# Reading a minibinder's interface with a DUF6664 protein

The target is a DUF6664 domain-containing protein from Paenibacillaceae: MEKECWQQLEQVFDDLDNEVTRRLRNEEAYMMWVQRRVEIQLQHPFIKGMMDGDAGVFPSDQDYQAWLEVQKTLDETIRMERMALYWQGHADCYAYLKKIGAL

The starting binder is an 88-residue minibinder: MSEREREIRERQRRRAEEVAREIERAGFDNEEAVAELLNELAADYAEDYPGVDPARAAELLGHFHDDPRISANELLYILDVIYNYLLQ

Backbone model:
Amino acid sequence: MEKECWQQLEQVFDDLDNEVTRRLRNEEAYMMWVQRRVEIQLQHPFIKGMMDGDAGVFPSDQDYQAWLEVQKTLDETIRMERMALYWQGHADCYAYLKKIGAL
Amino acid sequence: MSEREREIRERQRRRAEEVAREIERAGFDNEEAVAELLNELAADYAEDYPGVDPARAAELLGHFHDDPRISANELLYILDVIYNYLLQ
């Protein structure tokens, strides 16, 4: 595939990813995980520093447990994003096939 | 939710939608414009809830939005958490 065609496909994916993620941010279930992640970082400033890439040793067991919960919130939002992209791909394929008369 | 609370939330949503659109127009990578618009939103939000320091709320909002594809709903949900934190 020519480099220009590949770059166009990457732009199409970026646009799709942006649109799907924006729609997820209107979902209460998705935003509850985001809120929980922000809440933990407000309550545990050390974790905010780690999220920004600072290196460090956990000051307490409570900070370590909070870090594990933050990782869970990230895993949950990533899972929802992957699921939404997966279904969007199916929807787009169906729309394309219908448009060209293959259905 | 009471009718008054619904009216406040609707006004907050409209303002957040305006801010999100202005950020898109300014460019998501325009850090100075984005910060100024988030400051305006935090200040507007704080007017509905006296006791919140709008400068501190704006600083925290800037630390926790992490995606240039900002949605109005994301801004409101993060502000809700920030507001609850600052009132404690």

The site is helical. At one end, target D17, R22 and R25 form salt bridges with the binder. Further along, target M31, V38 and L42 offer a nonpolar surface to the binder's third and fourth helices. All structures and outcomes here are computed predictions about the interface, not measurements. Each design is compared with the reference, meaning the best binder so far.

## 1. Y85I

Q: Binder Y85, in helix 4, rests against target L42. Does Y85I make the binder less sticky?

A: Yes, it is predicted to be far less sticky, so the starting binder remains the reference. No reliable bound arrangement emerges. Isoleucine is hydrophobic but short and branched, and may not reach the surface the ring covers.

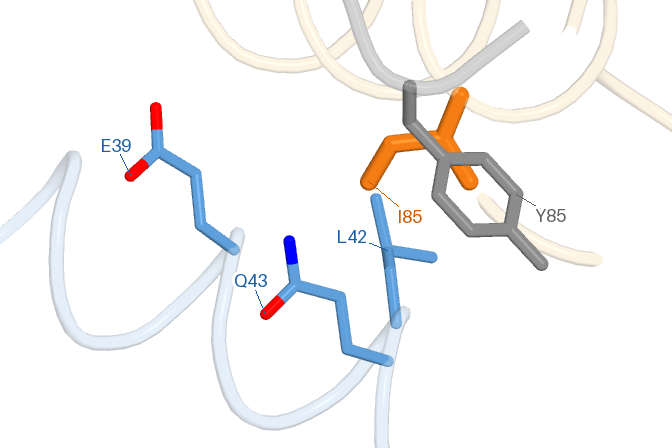
Binder Y85I with target E39, L42 and Q43, showing the old side chain in gray, the new in orange and target residues in blue. The close-ups each come from a single predicted structure, whose polar contacts are dashed; the discussion ignores those that don't recur across predictions.

## 2. H63G

Q: Binder H63, in helix 3, only grazes target K48. Can H63G out-bind the reference?

A: Yes, in the prediction it can, and H63G is carried forward. The backbone of G63 hydrogen-bonds to target K48. Removing the side chain may let the lysine approach the main chain.

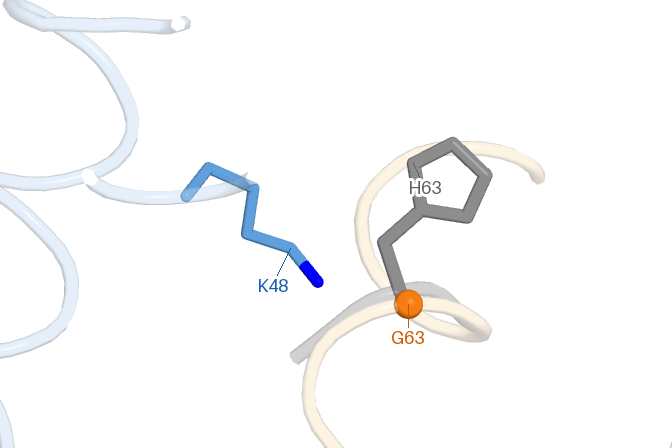
Binder H63G beside target K48.

## 3. F64H

Q: Binder F64, in helix 3, nestles among target V38, Q41, L42 and K48. Does F64H improve binding?

A: No, predicted binding is far worse. Histidine keeps the other neighbors but loses target L42, and binder E74 loses its packing against target M31. A smaller, polar ring probably suits this greasy patch poorly.

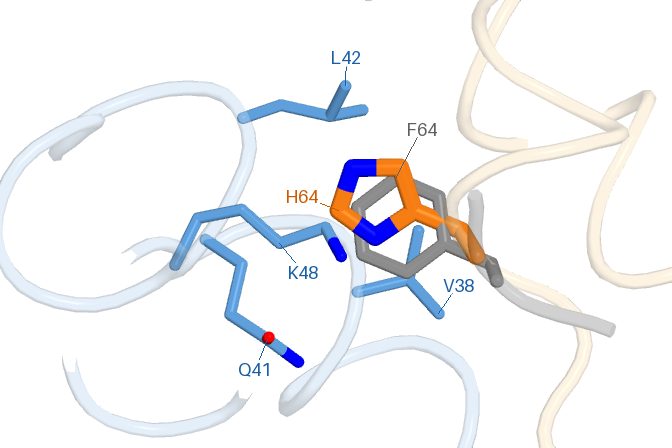
Binder F64H with target V38, Q41, L42 and K48.

## 4. F64V

Q: F64V replaces that same ring, which spans target V38, Q41, L42 and K48, with a small nonpolar group. Should we prioritize it?

A: No, expected binding falls sharply. The binder cannot be placed with confidence, so there are no new contacts to read. Valine is probably too short to bridge these residues.

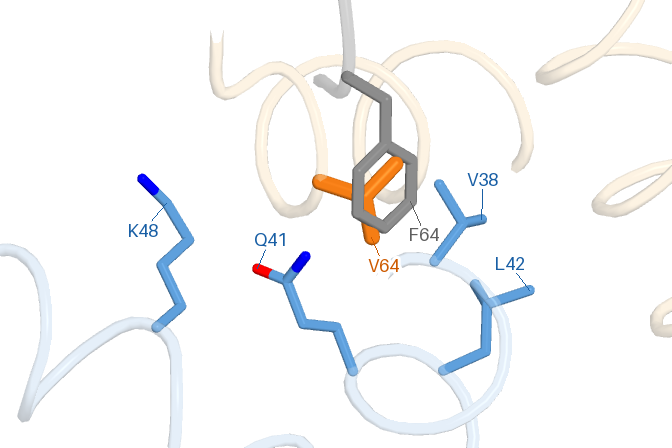
Binder F64V with target V38, Q41, L42 and K48.

## 5. Y77M

Q: Binder Y77, in helix 4, lies against target M31 and Q35, with a backbone hydrogen bond to Q35. Is the binder less sticky with Y77M?

A: Yes, it is modelled as less sticky. Methionine touches target M31, V34 and Q35, and binder V81 gains target L42, but the hydrogen bond disappears. Added packing need not mean improvement, and the contacts alone do not establish the cause.

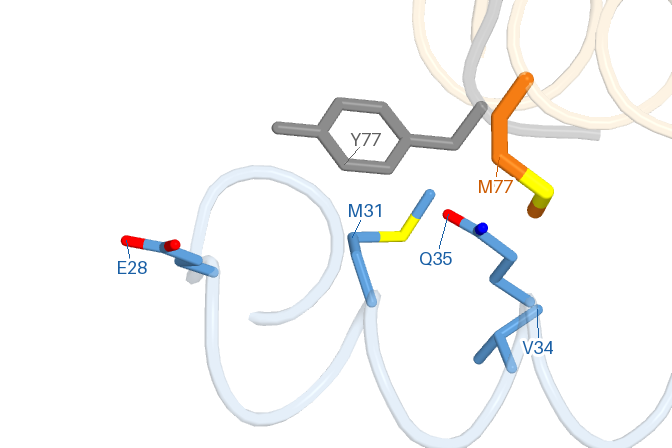
Binder Y77M with target E28, M31, V34 and Q35.

## 6. N73M

Q: Binder N73, in helix 4, hydrogen-bonds to the backbone of target R25. Can N73M out-bind the reference?

A: No, the prediction is a tie, and N73 stays. Methionine leans on target N26, while binder S71 takes up a hydrogen bond to the target R25 backbone and binder R69 forms one with target T21. These may offset the lost bond.

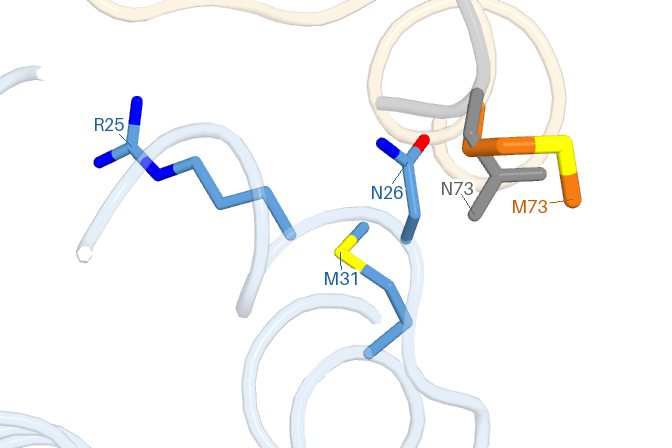
Binder N73M with target R25, N26 and M31.

## 7. F64L

Q: Return to binder F64 and its target neighbors V38, Q41, L42 and K48. Does F64L make the binder bind better?

A: No, computed binding is much worse, with no dependable model of the complex. Taken with histidine and valine, leucine suggests that neither a ring nor hydrophobicity is enough alone. The patch seems to favor phenylalanine's broad, nonpolar face.

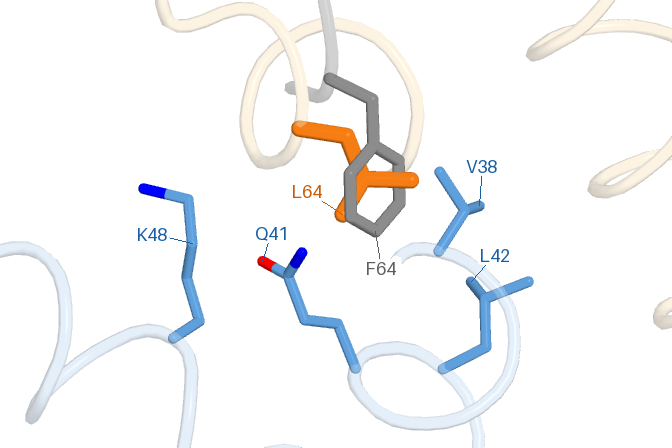
Binder F64L with target V38, Q41, L42 and K48.

## 8. E74Q

Q: Binder E74, in helix 4, contacts target R25 and M31 and forms a salt bridge with that arginine. Should E74Q be a priority to make?

A: No, predicted binding drops steeply, and the binder's placement becomes uncertain. Glutamine keeps roughly the same shape but lacks the negative charge, which points to the salt bridge as the important loss.

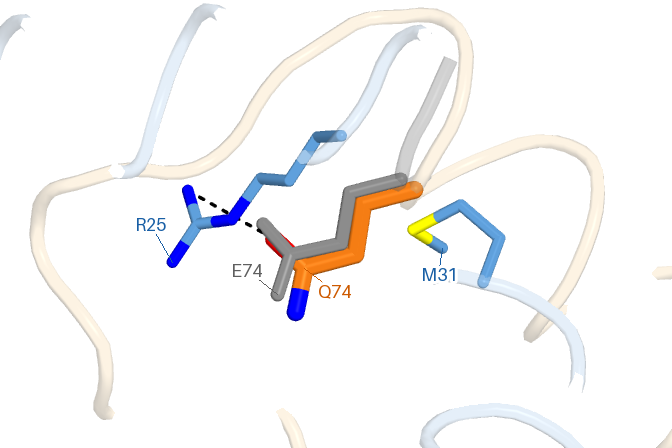
Binder E74Q with target R25 and M31.

## 9. Y77V

Q: Y77V removes the binder tyrosine that meets target M31 and Q35. Does the binder lose stickiness?

A: No, it is predicted to be about equally sticky, and the reference keeps Y77. Valine retains only target M31. Since it also loses the hydrogen bond to target Q35, that loss alone is unlikely to explain methionine's decline.

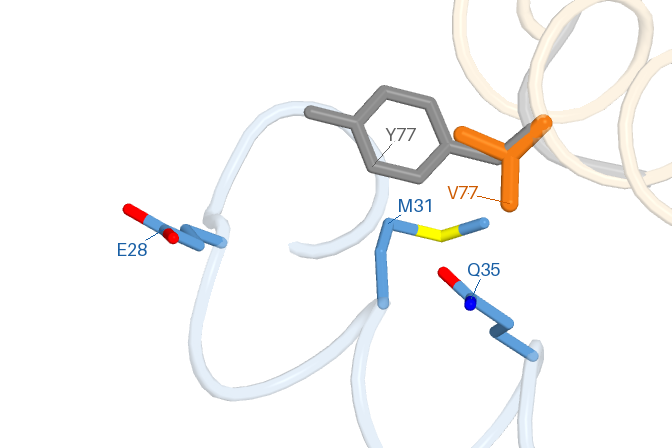
Binder Y77V with target E28, M31 and Q35.

## 10. I78M

Q: Binder I78, in helix 4, presses against target V38. Can I78M bind more tightly than the reference?

A: No, it falls far short in the prediction. Methionine makes no lasting contact with the target. Isoleucine's compact, branched shape may hold a fit that a flexible chain cannot.

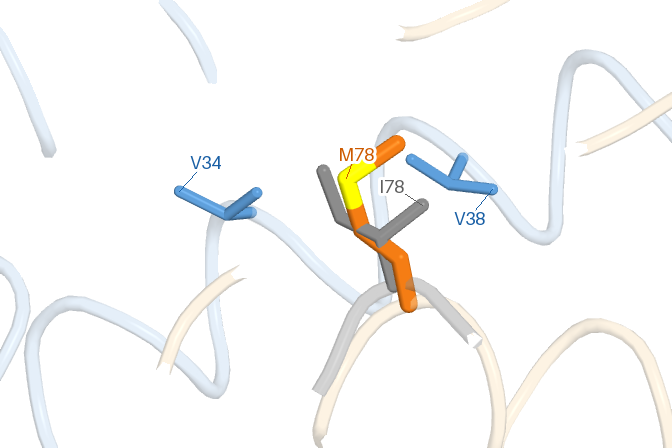
Binder I78M with target V34 and V38.

## 11. R25E

Q: The binder has its own R25, in helix 1, with no consistent target contact. Does reversing its charge with R25E help binding?

A: No, predicted binding stays about the same, and the mutation is not kept. Glutamate also finds no regular partner, so this charge probably lies too far from the target to matter.

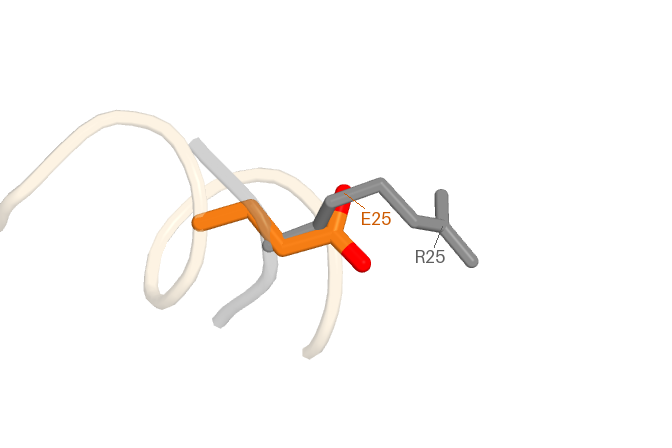
Binder R25E, with no target residue near enough to draw.

## 12. Y77F

Q: Y77F removes just the hydroxyl from the binder ring lying on target M31 and Q35. Should we put it forward for making?

A: No, expected binding falls a long way, and no trustworthy bound structure results. It is tempting to call the hydroxyl essential, but valine lacks it and ties. The contacts do not explain this pattern.

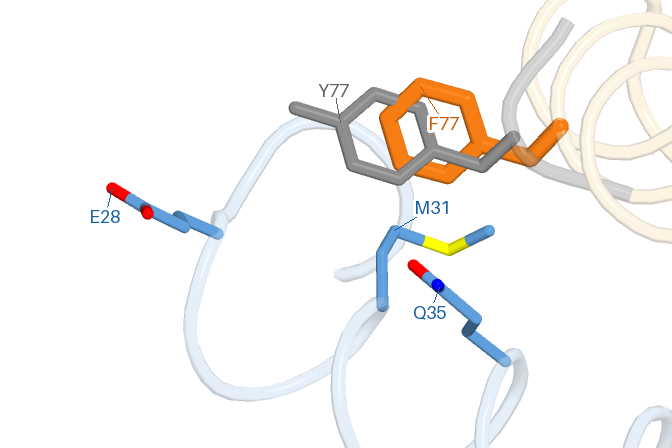
Binder Y77F with target E28, M31 and Q35.

## 13. Y83A

Q: Binder Y83 sits in helix 4 without any persistent hold on the target. Does Y83A leave the binder less sticky?

A: No, it is predicted to be stickier, and Y83A joins H63G in the reference. Alanine does not engage the target either, though binder R69 gains a hydrogen bond to target T21. The benefit is presumably indirect, but that bond also appears in the N73M tie, so it is an incomplete explanation.

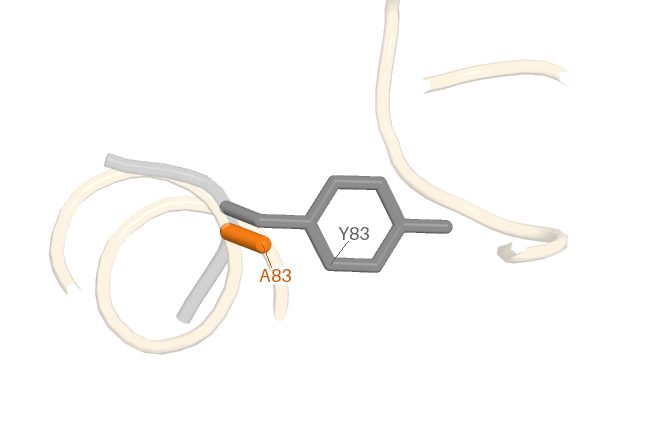
Binder Y83A, with no target residue close enough to show.

## 14. I82W

Q: Binder I82, in helix 4, just brushes target L42. Can I82W out-bind the reference?

A: No, its computed binding is far weaker, and the complex has no convincing arrangement. Tryptophan's bulk may crowd the interface or disturb the binder's own packing.

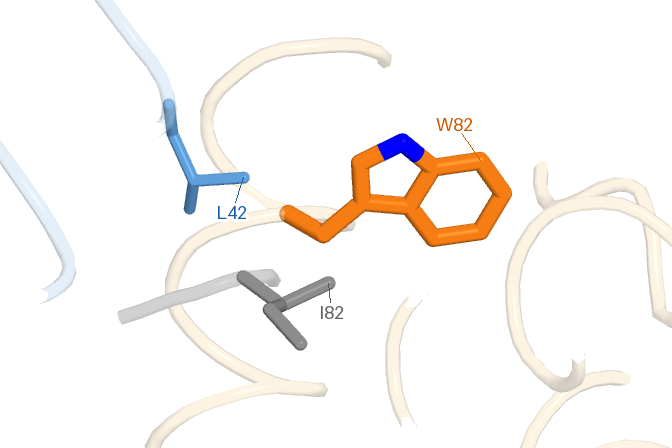
Binder I82W beside target L42.

## 15. I78L

Q: I78L swaps the binder isoleucine against target V38 for its isomer. Does binding go up?

A: No, it is predicted to go down. Leucine still touches target V38, but binder V81 loses its packing on target Q35. Hydrogen bonds from binder R69 to target T21 and from binder Y77 to target E28 also disappear. As with methionine, shape seems to matter, and moving the branch may shift how the helix sits.

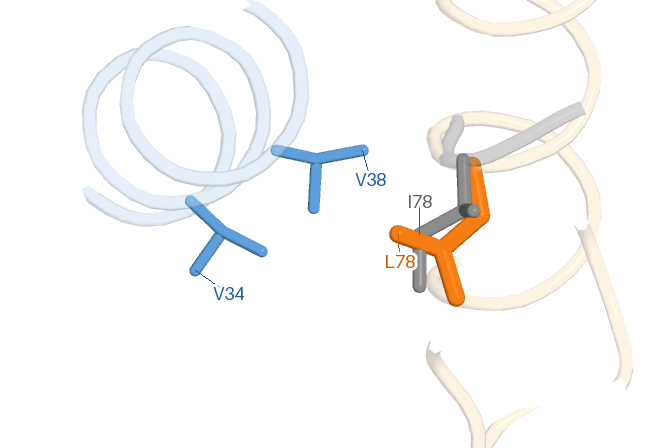
Binder I78L with target V34 and V38.

## 16. A20L

Q: Binder A20, in helix 1, has no stable contact with the target. Should we prioritize A20L?

A: Yes, predicted binding rises, and this design becomes the reference. Leucine makes no stable target contact either. Binder R69 now lies against target R22, giving up hydrogen bonds to target T21 and R25. Binder S71 meets target N26 and replaces binder N73 in bonding to the target R25 backbone. The larger side chain may adjust the binder's internal packing and so reposition this loop.

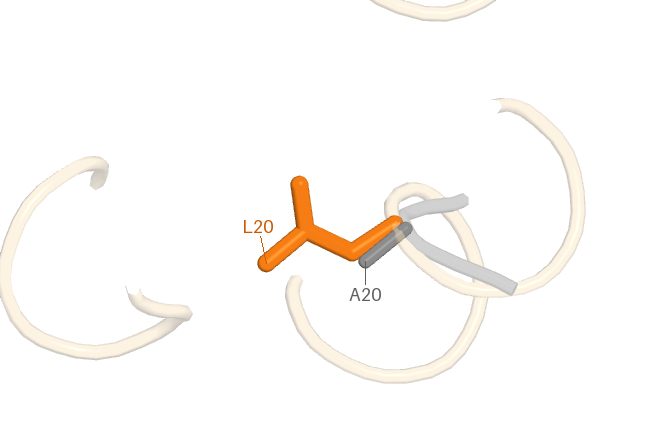
Binder A20L, with no target residue within drawing range.

## What this target wants

The best design, H63G/Y83A/A20L, has a confidently modelled interface and is predicted to bind far better than the start: MSEREREIRERQRRRAEEVLREIERAGFDNEEAVAELLNELAADYAEDYPGVDPARAAELLGGFHDDPRISANELLYILDVIANYLLQ

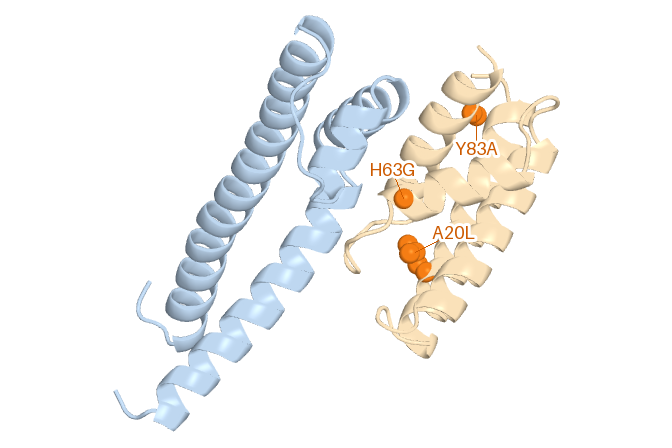
The final complex, with the target in pale blue, the binder in pale orange and the side chains changed by H63G/Y83A/A20L as orange spheres.

Along the nonpolar surface, the predictions favor closely fitted side chains. Binder F64 covers target V38, Q41, L42 and K48, binder I78 meets target V34 and V38, and binder Y85 reaches target L42. Binder L60 and V81 add packing, though neither is varied here.

At the polar end, they favor a negative charge at binder position 74, facing target R25. Binder D67 pairs with the same arginine and binder R69 with target D17, both untested by mutation. They also favor glycine at binder position 63, whose backbone meets target K48, and, away from direct contact, alanine at 83 and leucine at 20.

The binder changes to avoid, by these predictions, are smaller or more polar residues at 64, neutral glutamine at 74, methionine or leucine at 78, tryptophan at 82 and isoleucine at 85. Position 77 follows no simple rule: tyrosine and valine fare about equally, methionine worse and phenylalanine far worse, so even a conservative mutation needs checking.